A minibinder against a Zixibacteria CheW-like protein

The target is a CheW-like domain-containing protein from an unclassified member of candidate division Zixibacteria, and the sequence used here may be a single domain of it.

Target sequence: MKQYLCFKVRGHLLGIDISNVIEIMKPESNRLSSLTSESGTFEFQGRTLTAIHLGDVLLGEQVKYDTSNRVLISRLGDLKAGLIVDSAEEILRITDEKINPPDSASTPLNREFLEGYIALEERNIYLVSTEKLQNLVRVS

The starting design is a helical minibinder of 69 residues: MTEEERDEEFFELLQEVSFEDLKAFLVERGIEGVNVEAIDDPAYLKLVALKYYEEGFDDSDFEALEALV

Predicted structure:
């Protein structure tokens, strides 16, 4: 059994393995500029973390940011980063047998960063790969 | 009860308990490093509960959570 945090980006329903989610942070209005900057960094508990803009990464679309957004403080291999999303939705418990390969999905999402998807009745949940997202974070 | 059956029971309770009751439950337990009182996202609150469960949920915790649903 695996457990995924479900979240939304531009109307798409996505999932991330909760073993890689440390915290869900709300952006404060005084920090929006650092989250949206081209450098893509922000402070979390005295550390500077890279911000990954999943709308850009998965869809090539600039995500509109405000205080209703959420930042998923996430473990990407040995690194930590903030995944900027539209909203955190729920937690699902799923067997591995129900996870489909990403290549079989009909989706506008960039499959390079997906590890699979879950097909529910009238919707799919696309699972992001923390290992593949790690490639977007500079090792220092 | 097997570990798998216990996990399933916990997850069912987590889906049934109200946000306010779950929040109070976690505040009383004193989750280190997390300001539970400031959490207003149901998904985040459940994430904190799941991590607490994985680190050592005993029978008294189960009984207290069951009493809330």
């Amino acid at each position: 059994m695996k457990q995924y945090l479900c979240f939304k980006v531009r109307g798409h329903l996505l999932g991330i393995d909760i073993s890689n989610v440390i915290e869900i942070m709300k952006p404060e209005s005084n920090r929006l500029s650092s989250l949206t900057s081209e450098s893509g960094t922000f402070e979390f508990q005295g550390r500077t973390l890279t911000a990954i803009h999943l709308g850009d990464v998965l869809l090539g679309e600039q995500v509109k940011y405000d205080t209703s957004n959420r930042v998923l403080i996430s473990r990407l291999g040995d690194l930590k980063a903030g995944l900027i999303v539209d909203s955190a939705e729920e937690i699902l418990r799923i067997t591995d047998e129900k996870i489909n390969p990403p290549d079989s999905a009909s989706t506008p999402l960039n499959r390079e960063f997906l590890e699979g998807y879950i097909a529910l009745e009238e919707r799919n949940i696309y699972l992001v790969s923390t290992e593949k997202l790690q490639n977007l974070v500079r090792v220092s | 009860m097997t570990e798998e059956e216990r996990d399933e029971e916990f997850f069912e309770l987590l889906q049934e308990v109200s946000f306010e009751d779950l929040k109070a439950f976690l505040v009383e337990r004193g989750i280190e490093g997390v300001n539970v009182e400031a959490i207003d996202d149901p998904a985040y609150l459940k994430l904190v509960a799941l991590k607490y469960y994985e680190e050592g949920f005993d029978d008294s915790d189960f009984e207290a959570l069951e009493a809330l649903v």

The site consists mainly of two stretches of the target. One runs from Ile18 in a helix, through Val21 and the strand residues Ile22, Glu23 and Ile24, to Lys26 in a loop. The other is a strand segment from Ala88 to Arg93. Met1, Gln3, Leu5 and Arg70 also belong to this mixed hydrophobic and polar surface.

Each trial edits the best design so far, called the baseline, and is compared with it. All structures and effects on binding are computed predictions, and none is measured.

Trial 1 makes D40E+Y44R+K51W+E54Q, and by the model's reckoning this variant is a far weaker binder than the starting design. In the baseline, binder Asp40 forms a salt bridge with target Lys26, and binder Tyr44 lies against target Glu23 and Ile24. Binder Lys51 hydrogen-bonds to the backbone of target Ile18 and Val21, while binder Glu54 only grazes the site. The variant cannot be placed reliably, so its contacts are unknown. Losing the tyrosine ring or the lysine amine could be costly, but the edits cannot be judged separately, and none is kept.

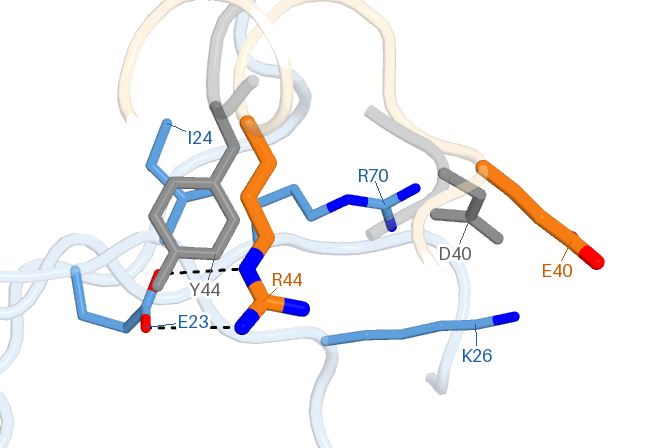
Binder edits Y44R and D40E with target Glu23, Ile24, Lys26 and Arg70, showing old side chains in gray, new ones in orange and target residues in blue. Here and below, any dashes link polar atoms that lie close in one sampled model; a bond that most other predictions lack is treated as absent in the text.

Trial 2 makes E8Q, which is predicted to favor complex formation. Glu8, in the binder's first helix, forms a salt bridge with target Arg93, and the similarly sized but neutral glutamine hydrogen-bonds to the same residue. That exchange alone does not explain the gain. Binder Glu4 pairs with target Arg93 in the edited design, so a neighboring acid may be unnecessary. E8Q joins the baseline.

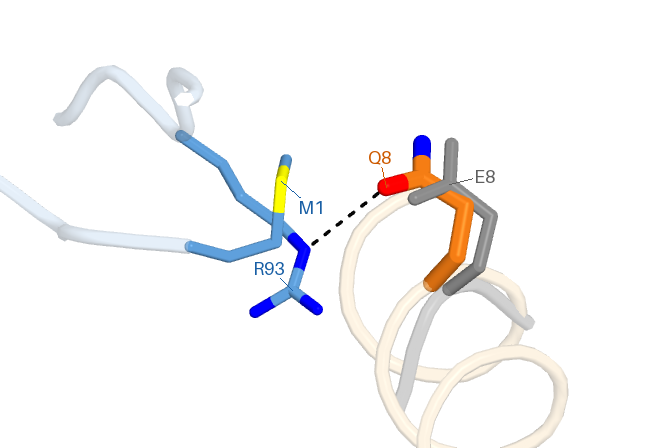
Binder edit E8Q with target Met1 and Arg93.

Trial 3 makes E4R+Y44R+L50H+E54S, which in this model appears to leave the binder far worse at binding the target. No dependable pose emerges. In the baseline, binder Glu4 pairs with target Arg93, which an arginine might repel, and binder Leu50 rests on target Ile18 and Ile91, a hydrophobic patch probably less suited to histidine. The binder also gives up the Tyr44 ring and the faint contact of Glu54 with target Gln3. Y44R recurs from trial 1, but again in company, so its share is uncertain. The baseline stands.

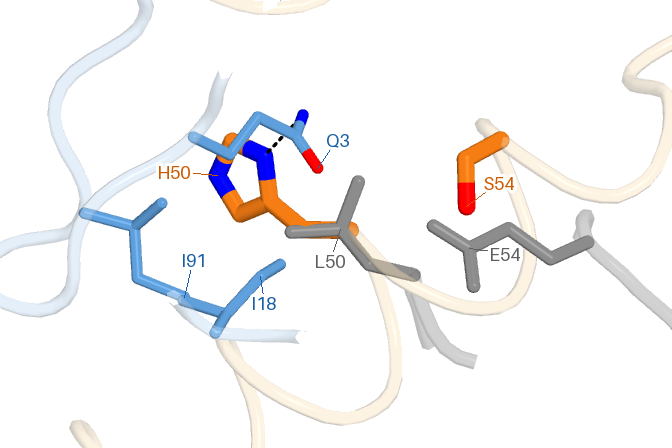
Binder edits L50H and E54S with target Gln3, Ile18 and Ile91.

Trial 4 makes A43E, and the modelled association with the target seems to hold. Ala43, in the binder's third helix, touches target Ala88, and the longer glutamate also reaches target Glu89 and Glu90. The added packing may be offset by the cost of placing an acid beside other acids. The edit is not carried forward.

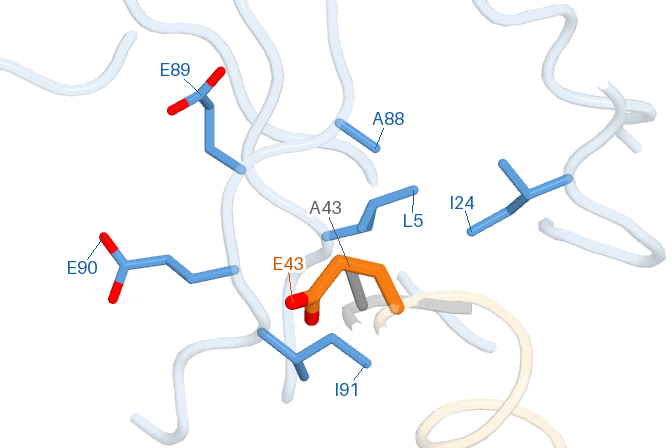
Binder edit A43E with target Leu5, Ile24, Ala88, Glu89, Glu90 and Ile91.

Trial 5 makes L47W, and the computed verdict is greatly reduced binding. Leu47, a turn further along the binder's third helix, nestles against target Ile18 and Val21. With tryptophan there, the binder has no reliable placement. Tryptophan is also hydrophobic, so the likely difficulty is fitting a large, rigid ring into space that suits leucine. Leu47 stays.

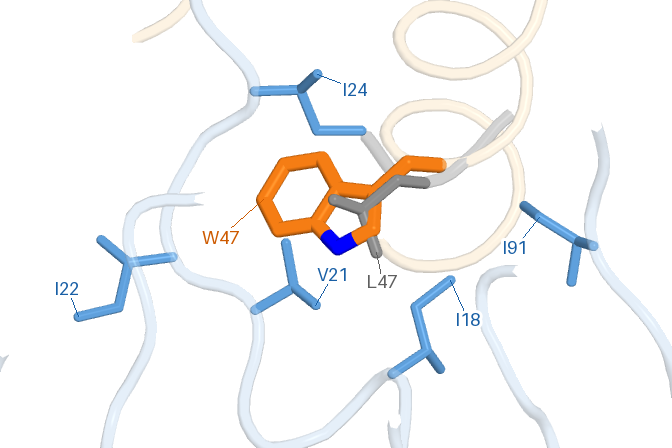
Binder edit L47W with target Ile18, Val21, Ile22, Ile24 and Ile91.

Trial 6 makes L47R, which the model reckons a much weaker binder than the baseline. The leucine's contact with target Ile18 and Val21 gives way to an uncertain pose. Arginine is both longer and charged, and these aliphatic target side chains presumably offer nothing to compensate for taking its charge out of water. The edit is dropped.

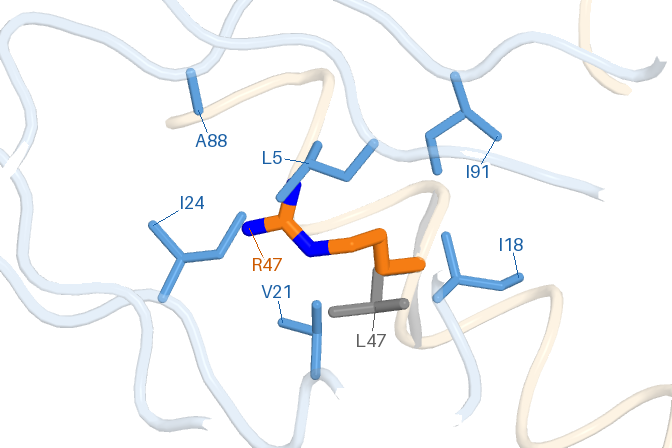
Binder edit L47R, laid onto the baseline pose, with target Leu5, Ile18, Val21, Ile24, Ala88 and Ile91.

Trial 7 makes F11K+D40S+D41N+Y44F, a set predicted to strongly disfavor complex formation. In the baseline, Phe11 of the binder's first helix covers target Ile91, Leu92 and Arg93, while binder loop residues Asp40 and Asp41 pair with target Lys26 and Arg70 respectively. The edits replace that ring with a positive charge, neutralize both acids and remove the hydroxyl of binder Tyr44. The resulting pose is too uncertain to show which change matters most, and the baseline is unchanged.

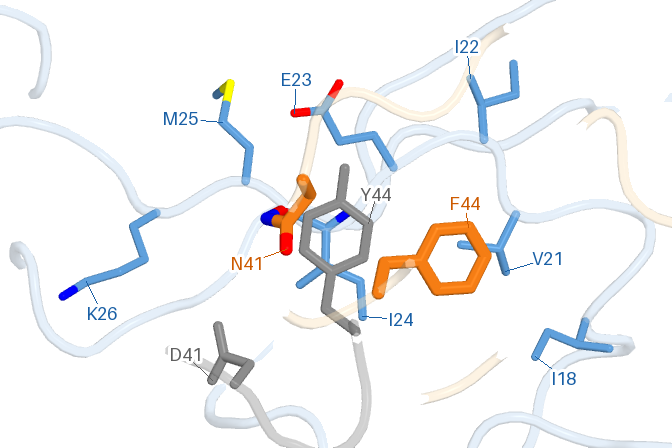
Binder edits Y44F and D41N with target Ile18 and the stretch from Val21 to Lys26.

Trial 8 makes L47D, and in this model the binder appears far worse at binding the target. A short, charged side chain replaces the leucine facing target Ile18 and Val21, and no trustworthy arrangement of the complex results. Taken with tryptophan and arginine, this suggests that binder position 47 needs both hydrophobic character and moderate size. Leucine is retained.

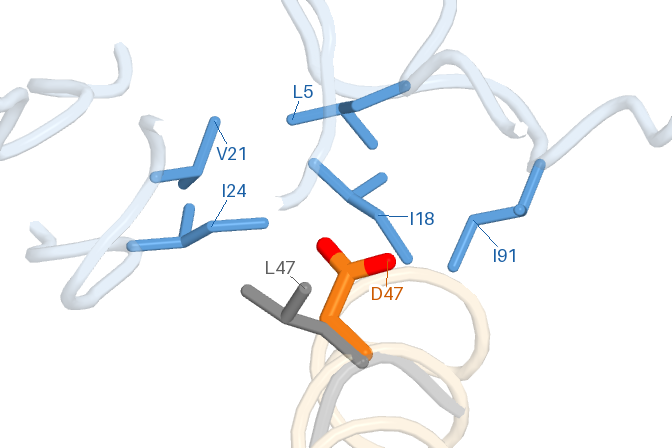
Binder edit L47D, laid onto the baseline pose, with target Leu5, Ile18, Val21, Ile24 and Ile91.

Trial 9 makes L50M, with which the predicted association seems about the same. Methionine preserves the contacts of binder Leu50 with target Ile18 and Ile91 and extends to target Gln3. A flexible hydrophobic side chain of similar size apparently does the same job, with no clear benefit from the extra reach. The baseline keeps leucine.

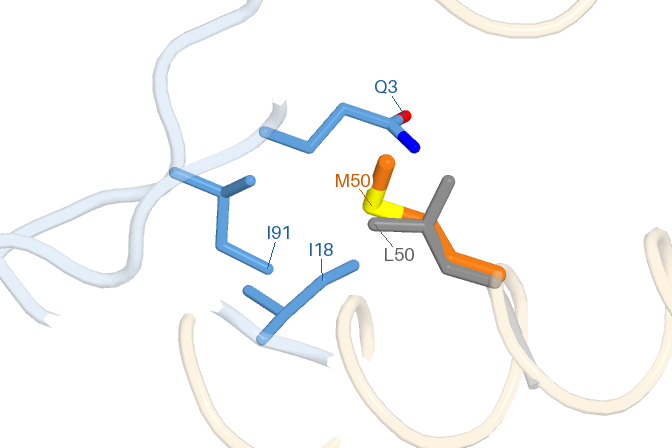
Binder edit L50M with target Gln3, Ile18 and Ile91.

Trial 10 makes D7N+F11P+D40G+D41L, and the verdict is a large fall in predicted binding. Binder Asp7 only brushes target Arg93, but the other edits remove the ring lying on target Ile91 to Arg93 and the acids paired with target Lys26 and Arg70. Proline may also disrupt the binder's first helix. The variant has no credible pose to inspect, and, as in trial 7, the ring and the loop acids are lost together, so their effects cannot be separated. The set is discarded.

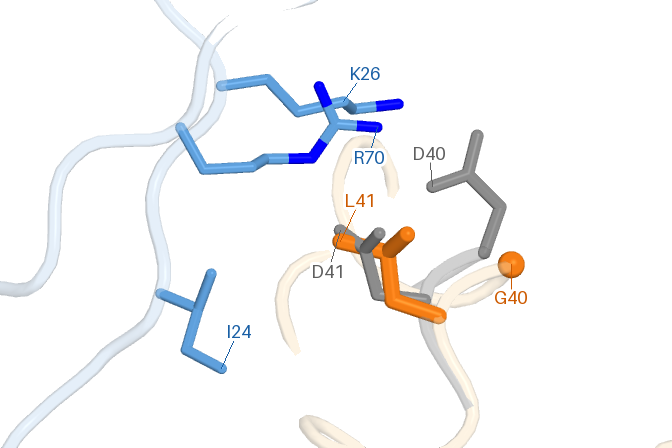
Binder edits D41L and D40G, laid onto the baseline pose, with target Ile24, Lys26 and Arg70.

Trial 11 makes D7A+E12D+E16R+A43I, and by the model's reckoning the variant is a stronger binder than the baseline. Where binder Ala43 touches target Ala88, isoleucine lies against target Glu89 and Ile91. Binder Leu47 also gains contact with target Ile24, while binder Asp41 loses its packing against target Arg70 but keeps the salt bridge. Binder position 7 still only skims target Arg93, and positions 12 and 16 make no lasting contact before or after. Fuller hydrophobic packing around binder Ile43 is a plausible explanation, although the edit is not isolated and the binder also becomes less negative overall. All four edits enter the baseline, alongside E8Q.

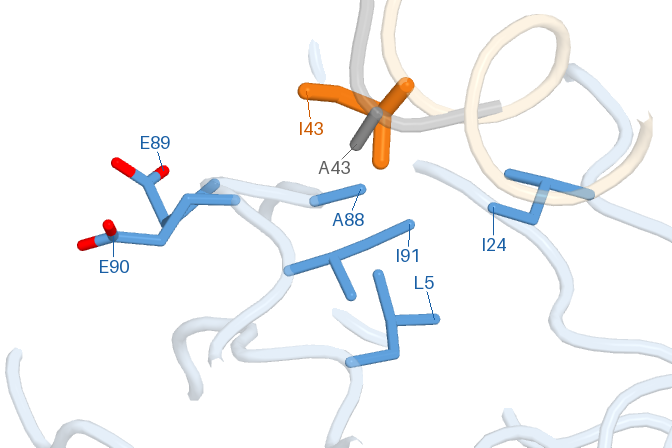
Binder edit A43I with target Leu5, Ile24, Ala88, Glu89, Glu90 and Ile91.

Trial 12 makes E4D+F11W+K46I+K51W, which is expected to disfavor complex formation heavily. Shortening binder Glu4 to aspartate loses its contact with target Met1 and its salt bridge to target Arg93. Binder Trp11 still meets target Ile91 and Arg93 but misses Leu92. Binder Trp51 leans on target Ile22, in place of the lysine's hydrogen bonds to the backbone of Ile18 and Val21. Binder Ile46 and Leu50 gain packing against target Ile91 and Gln3 respectively, but the new contacts seem a poor exchange for the specific ones lost. None of the edits is kept.

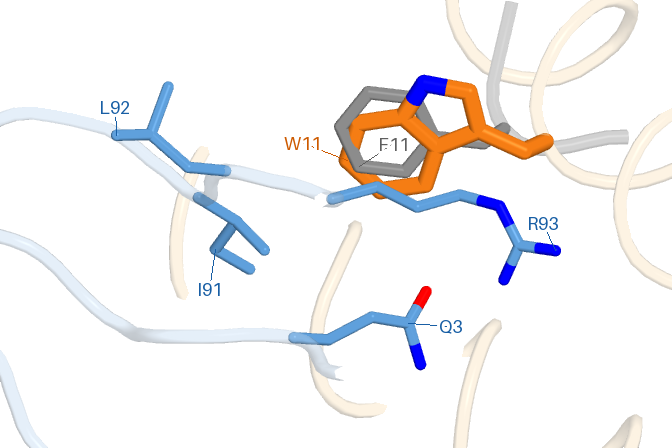
Binder edit F11W with target Gln3, Ile91, Leu92 and Arg93.

Trial 13 makes A38E, which in this model appears to leave the binder no better or worse at binding. This binder loop position has no persistent contact with the target as either alanine or glutamate, which probably explains why the added charge matters little. The baseline keeps Ala38.

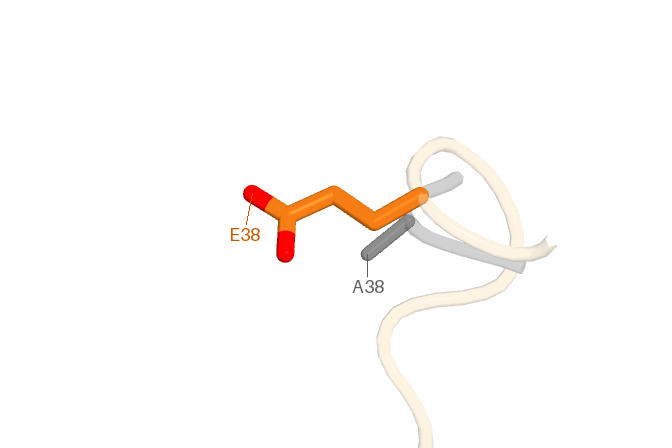
Binder edit A38E, with no target residue near enough to draw.

Trial 14 makes F11V, and the modelled association seems to deteriorate sharply. Binder Phe11 spans target Ile91, Leu92 and Arg93, whereas valine reaches only Arg93. Binder Ile43 also loses target Ile91, although binder Leu50 picks up target Gln3. This single edit suggests that hydrophobicity alone is not enough at position 11, where a broad ring appears to cover the strand and help seat the neighboring contacts. Phe11 stays.

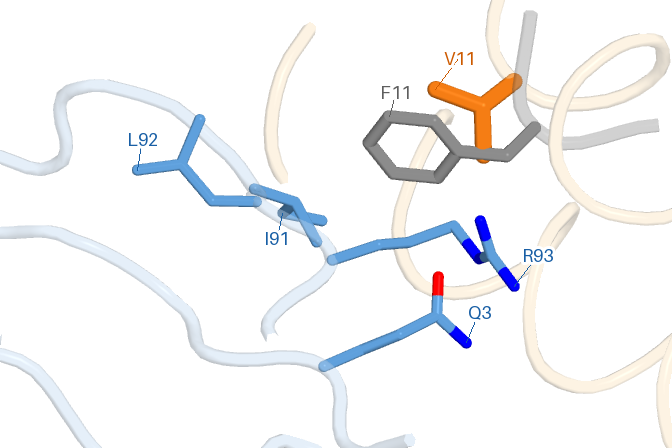
Binder edit F11V with target Gln3, Ile91, Leu92 and Arg93.

Trial 15 makes E4A+A7Q+F11V+Y44W, and the computed verdict is much reduced binding. Binder position 4 lets go of target Met1 and Arg93. Binder Val11 leaves the Ile91 to Arg93 strand and, like Gln7, only grazes target Gln3, while binder Ile43 again loses target Ile91. There are gains too: binder Trp44 adds target Ile22 to Glu23 and Ile24, and binder Gln8 and Leu47 settle against target Arg93 and Ile91 respectively. Since F11V is damaging alone, it could account for the result, leaving the value of Y44W unknown. The baseline stands.

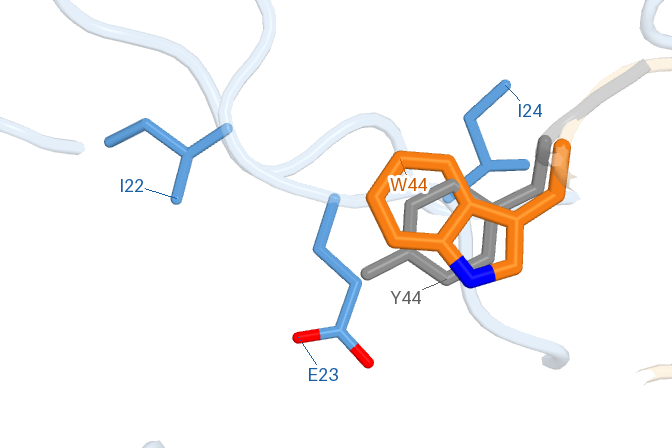
Binder edit Y44W with target Ile22, Glu23 and Ile24.

Trial 16 makes A67G, which the model reckons about as good a binder as the baseline. Position 67, in the binder's fourth helix, does not engage the target with either residue. Glycine generally makes helices less stable, but no such cost shows in this outcome. The edit is not adopted.

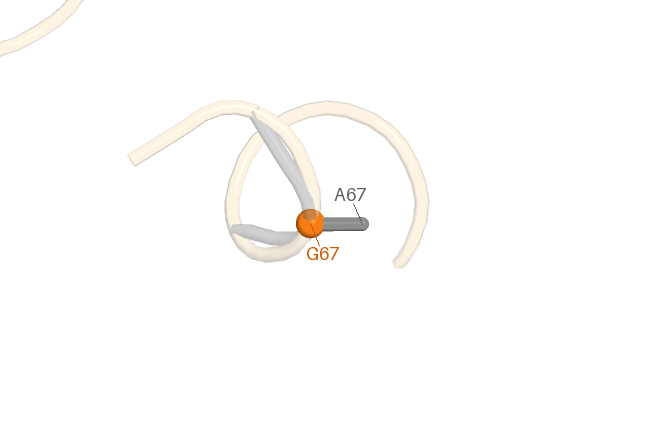
Binder edit A67G, with no target residue near enough to draw.

The best design overall is that of trial 11, carrying D7A+E8Q+E12D+E16R+A43I. It is predicted to bind far better than the starting design, and its interface is modelled with confidence.

Final sequence: MTEEERAQEFFDLLQRVSFEDLKAFLVERGIEGVNVEAIDDPIYLKLVALKYYEEGFDDSDFEALEALV

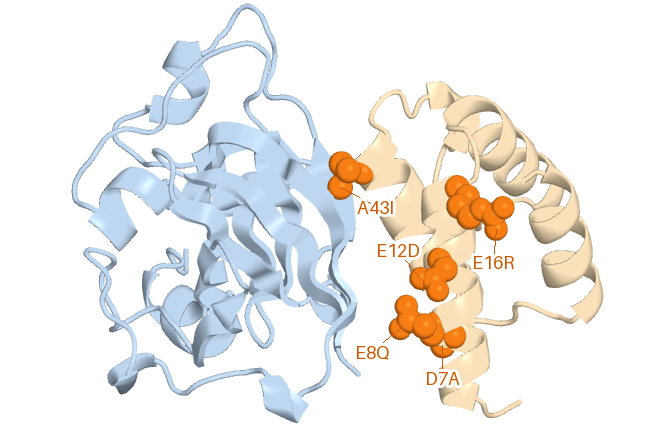
The whole final complex, with the target in pale blue, the binder in pale orange and side chains that differ from the start as orange spheres.

For this target, the predictions favor a helical face of medium-sized hydrophobic side chains, supplied here by binder Ile43, Leu47 and Leu50, over target Ile18, Val21, Ile24 and Ile91. Beside it, binder Phe11 lays a ring across target Ile91 to Arg93. The clearest evidence supports leucine at binder position 47 and phenylalanine at 11. Position 50 accepts methionine, and position 43 tolerates glutamate, with isoleucine favored there only as part of a combined change.

Around this core, the favored design meets target Arg93 with an acid at binder position 4 and a neutral glutamine at 8. It also keeps binder Asp40 and Asp41 opposite target Lys26 and Arg70, binder Tyr44 over target Glu23 and Ile24, and binder Lys51 as a hydrogen-bond donor to the target backbone. Apart from position 8, these are tested only in combinations, so their individual importance is less certain. The predictions argue against a charge or a bulky ring at 47, a small side chain at 11, and giving up several of the surrounding polar contacts at once, and they show no gain from the edits tried away from the interface at 38 and 67.